The target is a CENP-V/GFA domain-containing protein from the Leotiomyceta fungi.

Target sequence: MTSGRCMCGELRYEYQGEPLQKALCHCLTCRRLSGSTYTTNILVPEKAYKVTVGSPKTYSTKQDSGMMLTYSFCATCGCTISKIGDAEDFKGIVIVQAGSLDDDAVFKATDPQAELWVSRRVPWLSAMEGRAQMAEFH

The site considered here combines strand residues such as Leu20, Gln21, Ile93 and Met134 with a helical stretch from Glu88 to Phe90 and several loop segments, including the C-terminal tail. The binder is a helical minibinder of 91 residues.

Starting binder sequence: GDEALYAEFARLLNELSKYMSGDLVRRLKELVAKIKTGKYGEKDVPEYFAASLAMYQIGKKVKSPKAKARFKWILKVLFMLLMRYLLRKWQ

In silico complex, binder last:
Amino acid sequence: MTSGRCMCGELRYEYQGEPLQKALCHCLTCRRLSGSTYTTNILVPEKAYKVTVGSPKTYSTKQDSGMMLTYSFCATCGCTISKIGDAEDFKGIVIVQAGSLDDDAVFKATDPQAELWVSRRVPWLSAMEGRAQMAEFH
Amino acid sequence: GDEALYAEFARLLNELSKYMSGDLVRRLKELVAKIKTGKYGEKDVPEYFAASLAMYQIGKKVKSPKAKARFKWILKVLFMLLMRYLLRKWQ
């Protein structure tokens, strides 16, 4: 069982089992929602995920693909904990934001398998060696 | 179910094979066979992304709008096949 929370602790979640996939995303949406160069994404089954404390506030935005992306954040401190997409290929999947994980050792062991939207990677960051580099995959 | 999705992938791969190397077609068939037979694991993750990237790159270069749309669709179908497999294995 893996857990996470927002900055203030009023919004908390858990998920069971191993992630389906893990990836960095450099897209513009991820840049804006994080206030950083990329997000670190952990895909888990919706059935394995639950909010255990509080209720998230949400915001939805349309991706270039036509998919509606909805991200969940703490109404008090603003920390984003998860995202979902409404496309068929994301059905039943929650995209956990690894920066919200409780356990530092679990966070450090995330080890993303791929980088997405690398066409938007800033020139002052290097690609992760040995990891798949996807230009505009999703 | 999933039988229809595997059939859709096979149909798309056959349709798009004229734009792909024989090596890529073989790699995609092997990857899907591993997914279908429950033999896909952590060691296959690099190949999934490599084959997906190759299809993506070809789809960007083809001139036909129909072929471009088919490449976008086969990528989604492959992702769905993998996610459905991993969700079943999780349970």

All structures and binding effects described here are computed rather than measured. Each variant is made from, and compared with, the working design, meaning the best binder up to that point. Mutations always refer to the binder.

## Variant 1: M80Q

M80Q replaces a methionine in binder helix 4 with a polar side chain of similar size. The starting design cannot be placed reliably on the target, so Met80 has no assignable contacts. With M80Q, predicted binding comes out about equal to that of the working design. The placement remains uncertain, leaving no structural explanation, and Met80 stays.

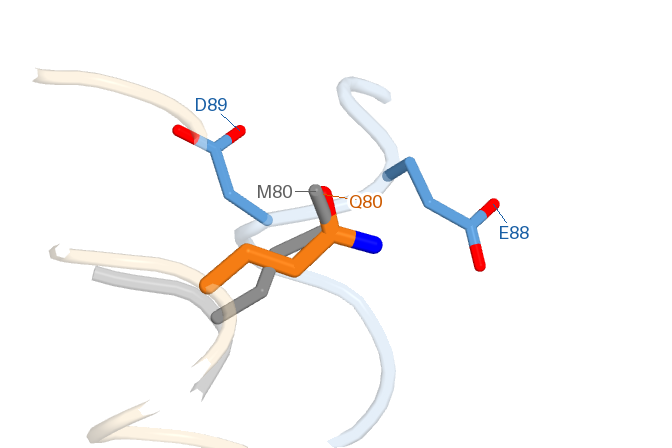
M80Q is shown near target Glu88 and Asp89, with the old side chain in gray, the new one in orange and target residues in blue. Only one of the repeated predictions is pictured each time, with dashes for its possible hydrogen bonds; some don't hold up in repeat predictions, and the text doesn't count them.

## Variant 2: R84Q

R84Q removes a positive charge from helix 4, where the partners of Arg84 are likewise undefined. This mutation likely leaves the binder on par with the working design. Gln84 makes no persistent contact with the target, consistent with a neutral change, and is not kept.

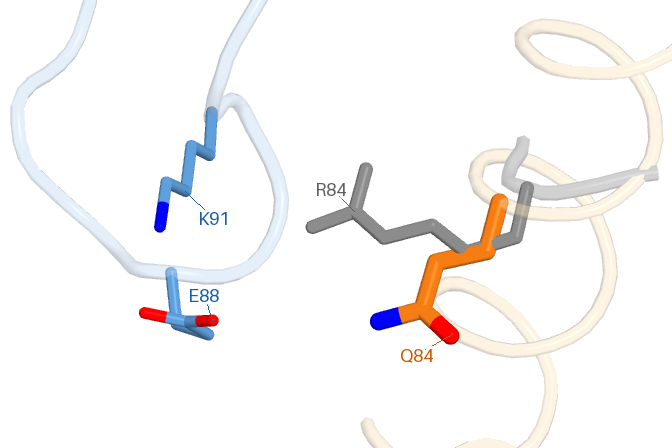
R84Q is shown with target Glu88 and Lys91.

## Variant 3: L53E

L53E puts a carboxylate in helix 3 in place of Leu53, whose contacts are also unresolved. The binder bearing L53E is predicted to hold the target far better than the working design. Glu53 rests against target Met134 and hydrogen-bonds to the backbone of Ala135. A leucine side chain cannot form this bond, which may fix the position of helix 3 along the target's tail. This variant becomes the working design.

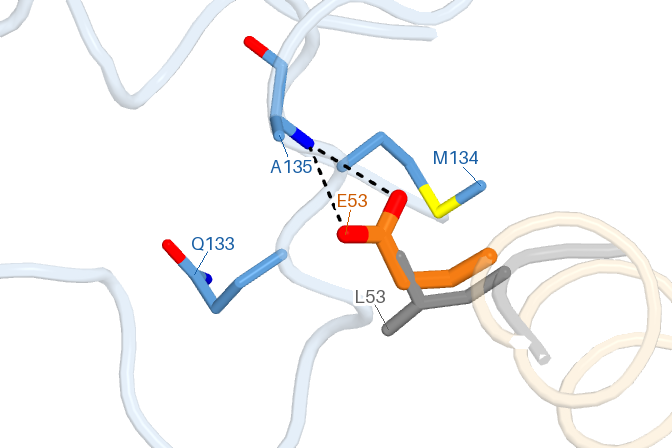
L53E is shown with target Gln133, Met134 and Ala135.

## Variant 4: Y48A

Y48A removes an aromatic ring in helix 3 that lies against target Phe137. The prediction is a worse binder. Binder Ala48 has no lasting target contact. Elsewhere, binder Phe49 parts from target Gln21, binder Met83 leaves target Leu20, and the salt bridge from binder Lys76 to target Asp89 breaks. The ring therefore seems to help seat both helices, and Tyr48 is retained.

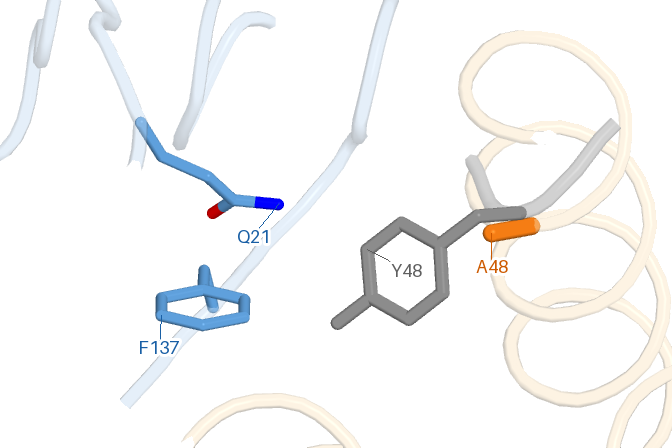
Y48A is shown with target Gln21 and Phe137.

## Variant 5: K76Y

K76Y replaces the helix 4 lysine that lies against target Asp89 and forms a salt bridge with it. In the model, this variant seems to bind far less strongly than the working design. It no longer adopts a reliable binding mode, plausibly because a bulky, neutral ring cannot reproduce the charge pairing. Lys76 stays.

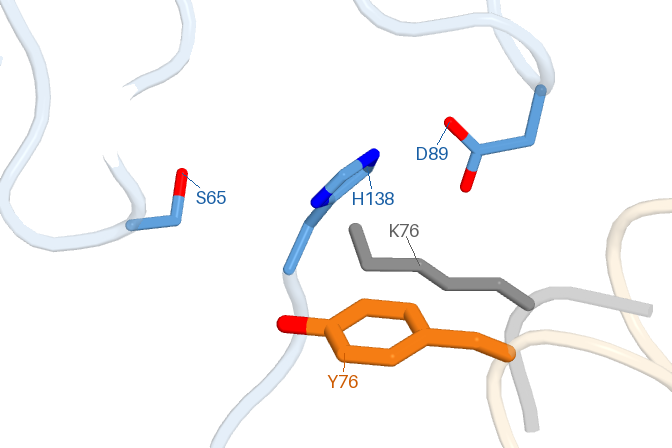
K76Y is shown with target Ser65, Asp89 and His138.

## Variant 6: Q91F

Q91F changes the binder's C-terminal residue, a glutamine just beyond helix 4 that only grazes target Lys47. The takeaway is that predicted binding deteriorates. Phe91 does make fuller contact with that lysine, so the contacts do not explain the loss. One possibility is that the ring remains too exposed at the chain end. The mutation is dropped.

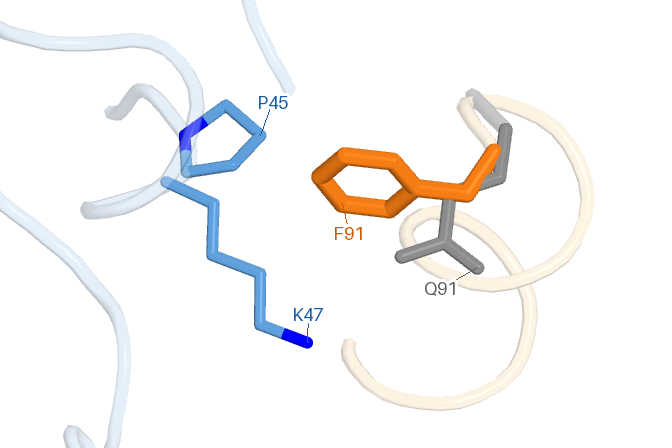
Q91F is shown with target Pro45 and Lys47.

## Variant 7: F49H

F49H substitutes a smaller, more polar ring for Phe49 of helix 3, which nestles among target Gln21, Ala114, Ala132 and Met134. With F49H, computed binding comes out far weaker than for the working design. No dependable placement remains, suggesting that this largely nonpolar patch needs the size and hydrophobicity of a phenyl ring. Phe49 is kept.

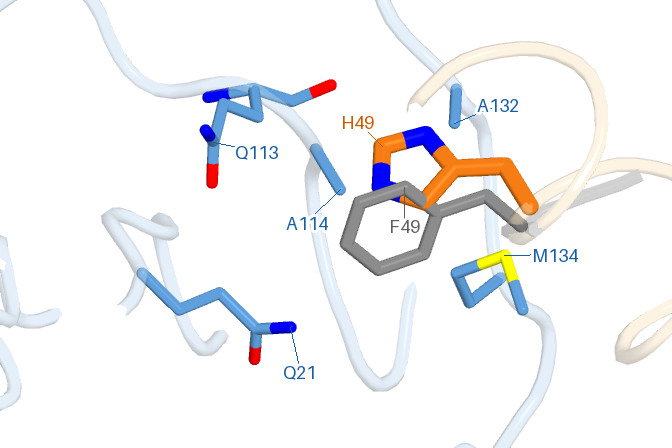
F49H is superimposed on the working design's pose, with target Gln21, Gln113, Ala114, Ala132 and Met134.

## Variant 8: E53W

E53W places a large indole in helix 3 where Glu53 touches target Met134 and bonds to the Ala135 backbone. The result is expected to be a far poorer binder than the working design. Its position on the target is unresolved, as it was with leucine here. Both results suggest that hydrophobic bulk cannot replace a well-placed hydrogen-bond acceptor. Glu53 stays.

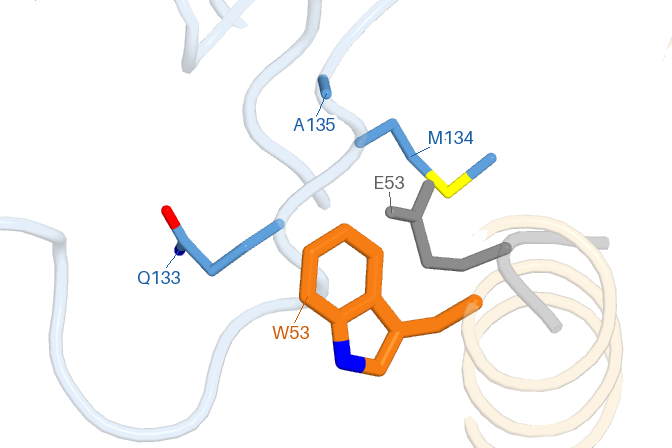
E53W is shown with target Gln133, Met134 and Ala135.

## Variant 9: W90Q

W90Q exchanges the tryptophan at the end of helix 4, which covers target Gln16, Gly17, Pro45 and Ala48, for a smaller amide. The binder bearing W90Q is modelled to engage the target better than the working design. Gln90 hydrogen-bonds to the backbone of target Glu18, and binder Phe79 gains contact with target Ile93. A polar partner probably suits this loop backbone, and the reduced bulk may let the helix settle. W90Q is carried forward alongside L53E.

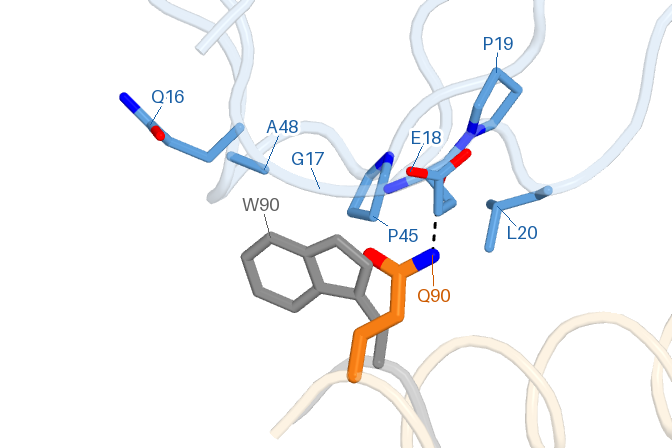
W90Q is shown with target Gln16 through Leu20, Pro45 and Ala48.

## Variant 10: F79L

F79L shrinks a helix 4 residue that spans target Leu43, Asp89, Phe90, Ile93 and Phe137. The computed result is a worse binder. Of those partners, Leu79 keeps only Asp89 and Phe137. Binder Met83 shifts from target Leu20 to Gln21, and binder Gln90 meets target Pro45, while binder Phe49 and Lys76 lose their packing against target Gln21 and Asp89, respectively. Leucine appears too small to fill this hydrophobic surface, and Phe79 is retained.

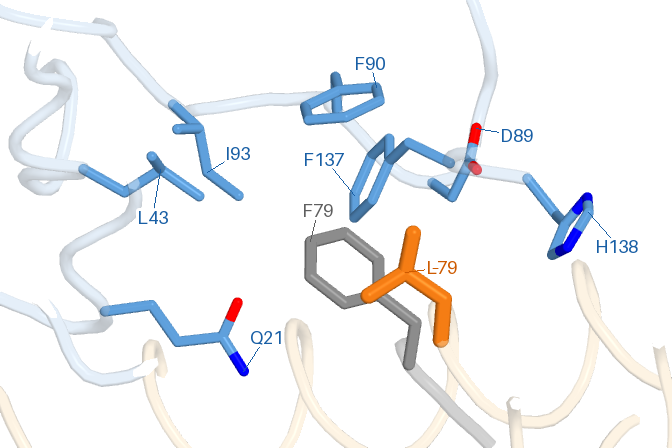
F79L is shown with target residues including Leu43, Asp89, Phe90, Ile93 and Phe137.

## Variant 11: V45T

V45T swaps a methyl group for a hydroxyl where helix 3 meets target Gln113. The prediction suggests that this variant binds less strongly than the working design. Thr45 still touches that glutamine, and binder Gln90 adds packing against target Glu18, so the contacts offer no clear cause. Partly burying a hydroxyl without a bonding partner may be the cost. Val45 stays.

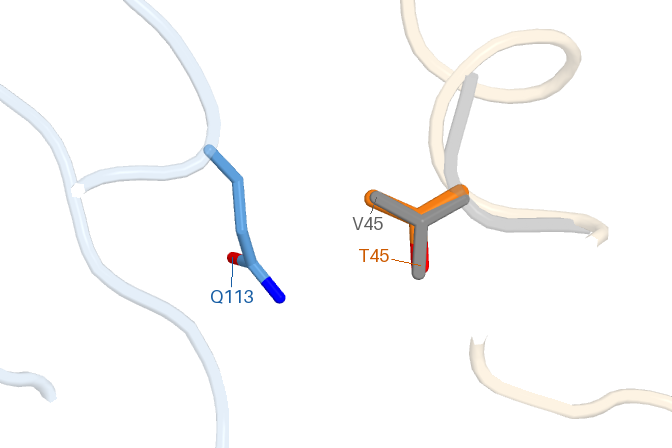
V45T is shown with target Gln113.

## Variant 12: Q90V

Q90V puts a short, branched side chain at the end of helix 4, where Gln90 bonds to the backbone of target Glu18. The upshot is that modelled binding deteriorates. Val90 leans on target Pro45, but its side chain cannot hydrogen-bond. As with tryptophan, nonpolar contact here seems to be worth less than the backbone bond. Gln90 is kept.

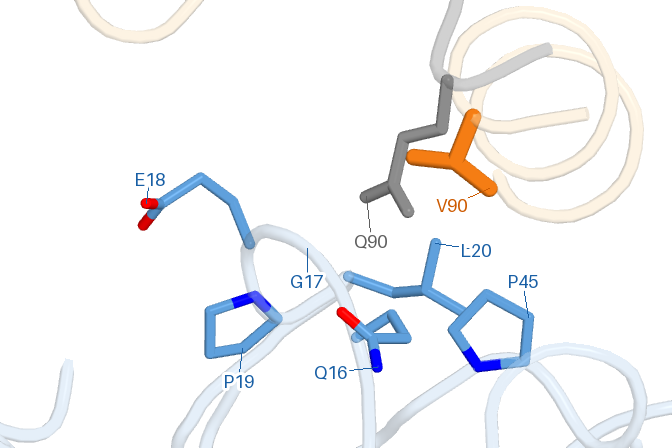
Q90V is shown with target Gln16 through Leu20 and Pro45.

## Variant 13: M83E

M83E introduces a negative charge where helix 4 presses against target Leu20 and Ile93. With M83E, predicted binding comes out far weaker than for the working design. The binder has no well-defined placement, probably because a carboxylate is costly to strip of water between aliphatic side chains. Met83 stays.

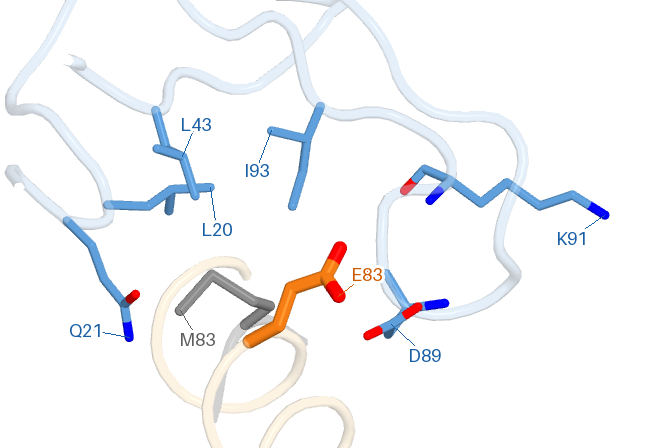
M83E is shown with target Leu20, Gln21, Leu43, Asp89, Lys91 and Ile93.

## Variant 14: L87I

L87I moves the branch point of a helix 4 side chain that contacts target Leu20 and Pro45. This is expected to give a better binder than the working design. Ile87 keeps the same partners, binder Gln90 gains packing against target Gly17 and Glu18, and binder Arg84 loses a salt bridge to target Glu88. The altered shape may seat the end of the helix more snugly, outweighing the lost charge pair. L87I joins the working design.

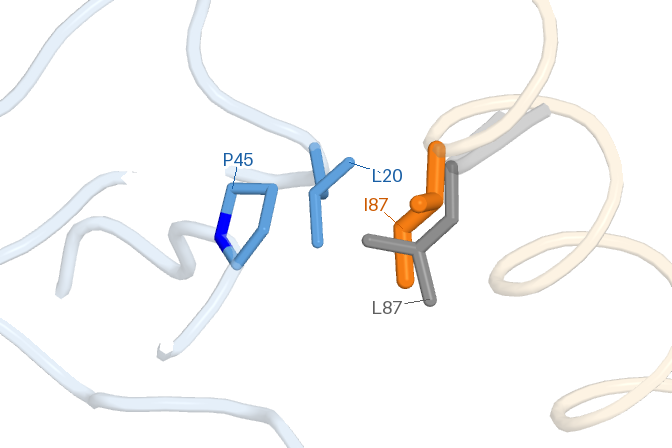
L87I is shown with target Leu20 and Pro45.

## Variant 15: F49M

F49M puts a flexible, nonpolar chain in place of the helix 3 ring that now contacts target Gln21, Gln113, Ala114, Ala132 and Met134. The binder bearing F49M is predicted to hold the target far more weakly than the working design. It cannot be positioned with confidence. Taken with F49H, this suggests that neither hydrophobicity nor a ring alone suffices, and that the patch favors both together. Phe49 remains.

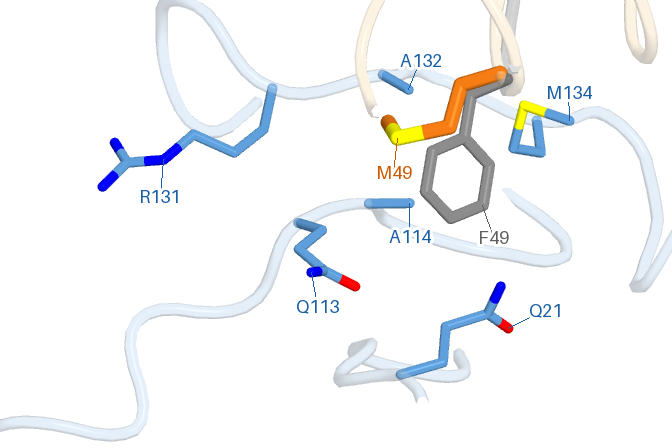
F49M is superimposed on the working design's pose, with target Gln21, Gln113, Ala114, Arg131, Ala132 and Met134.

## Variant 16: L86V

L86V shortens a helix 4 side chain that rests on target Leu20. The prediction is a far worse binder. Val86 contacts target Pro45 instead, binder Tyr40 hydrogen-bonds to target Gln21, and binder Leu82 and Met83 reach target Gln21 and Leu43, respectively. Meanwhile, binder Phe49 loses target Gln21, and binder Lys76 loses both its packing and its salt bridge with target Asp89. The shorter side chain apparently lets the binder slip into a less favorable arrangement. Leu86 is retained.

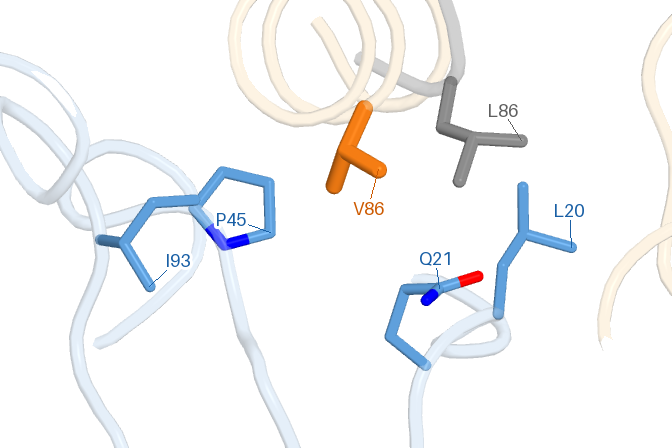
L86V is shown with target Leu20, Gln21, Pro45 and Ile93.

## Variant 17: K39E

K39E reverses the charge of a binder loop residue that has no stable contact with the target. In the model, this variant seems to bind about as strongly as the working design. Glu39 is similarly unengaged, which probably explains the tolerance. The mutation is not adopted.

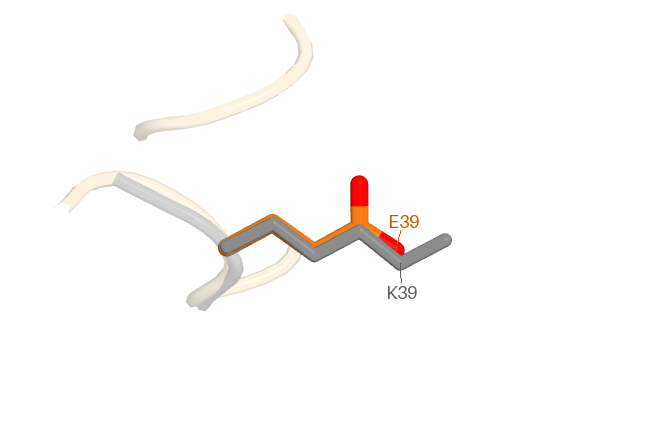
K39E is shown with no target residue near enough to draw.

## The resulting design

The best design of the series is L53E+W90Q+L87I. It is predicted to bind far better than the starting design, and its interface is modelled with confidence.

Final binder sequence: GDEALYAEFARLLNELSKYMSGDLVRRLKELVAKIKTGKYGEKDVPEYFAASEAMYQIGKKVKSPKAKARFKWILKVLFMLLMRYLIRKQQ

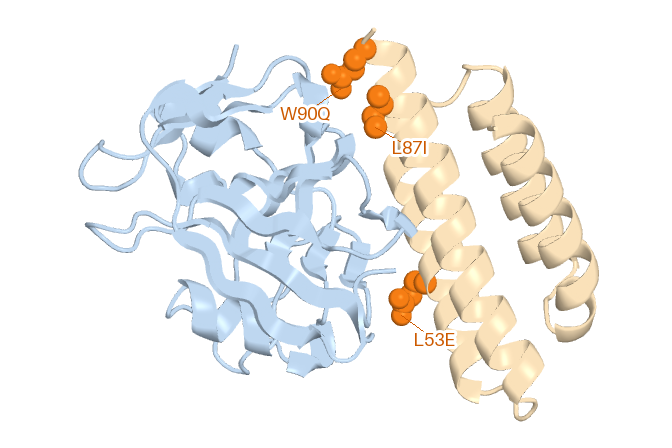
The final complex is shown with the target in pale blue, the binder in pale orange and the side chains that differ from the start as orange spheres.

## What the target favors

The predictions favor an interface carried by binder helices 3 and 4. On helix 3, they call for a phenyl ring at position 49, set against target Ala114, Ala132 and Met134, and a glutamate at 53 to bond with the target's Ala135 backbone. Nonpolar Val45 and aromatic Tyr48 support this face of the binder. Binder Tyr56 and, on helix 4, Leu75 also contact the target's tail, although neither is varied here.

On helix 4, the predictions favor a lysine at 76 paired with target Asp89, followed by a hydrophobic strip of Phe79, Met83, Leu86 and Ile87 over target Leu20, Leu43, Pro45 and Ile93. Shape appears to matter along this strip, since leucine outranks valine at 86 and isoleucine outranks leucine at 87. At 90, a glutamine that reaches the target's Glu18 backbone is preferred to tryptophan or valine.

The predictions argue against shrinking the binder's hydrophobic contact residues, placing a charge at 83 or added polarity at 45 or 49, and adding a phenyl ring at 91. They also disfavor trading the polar interactions at 53, 76 and 90 for aromatic or aliphatic side chains.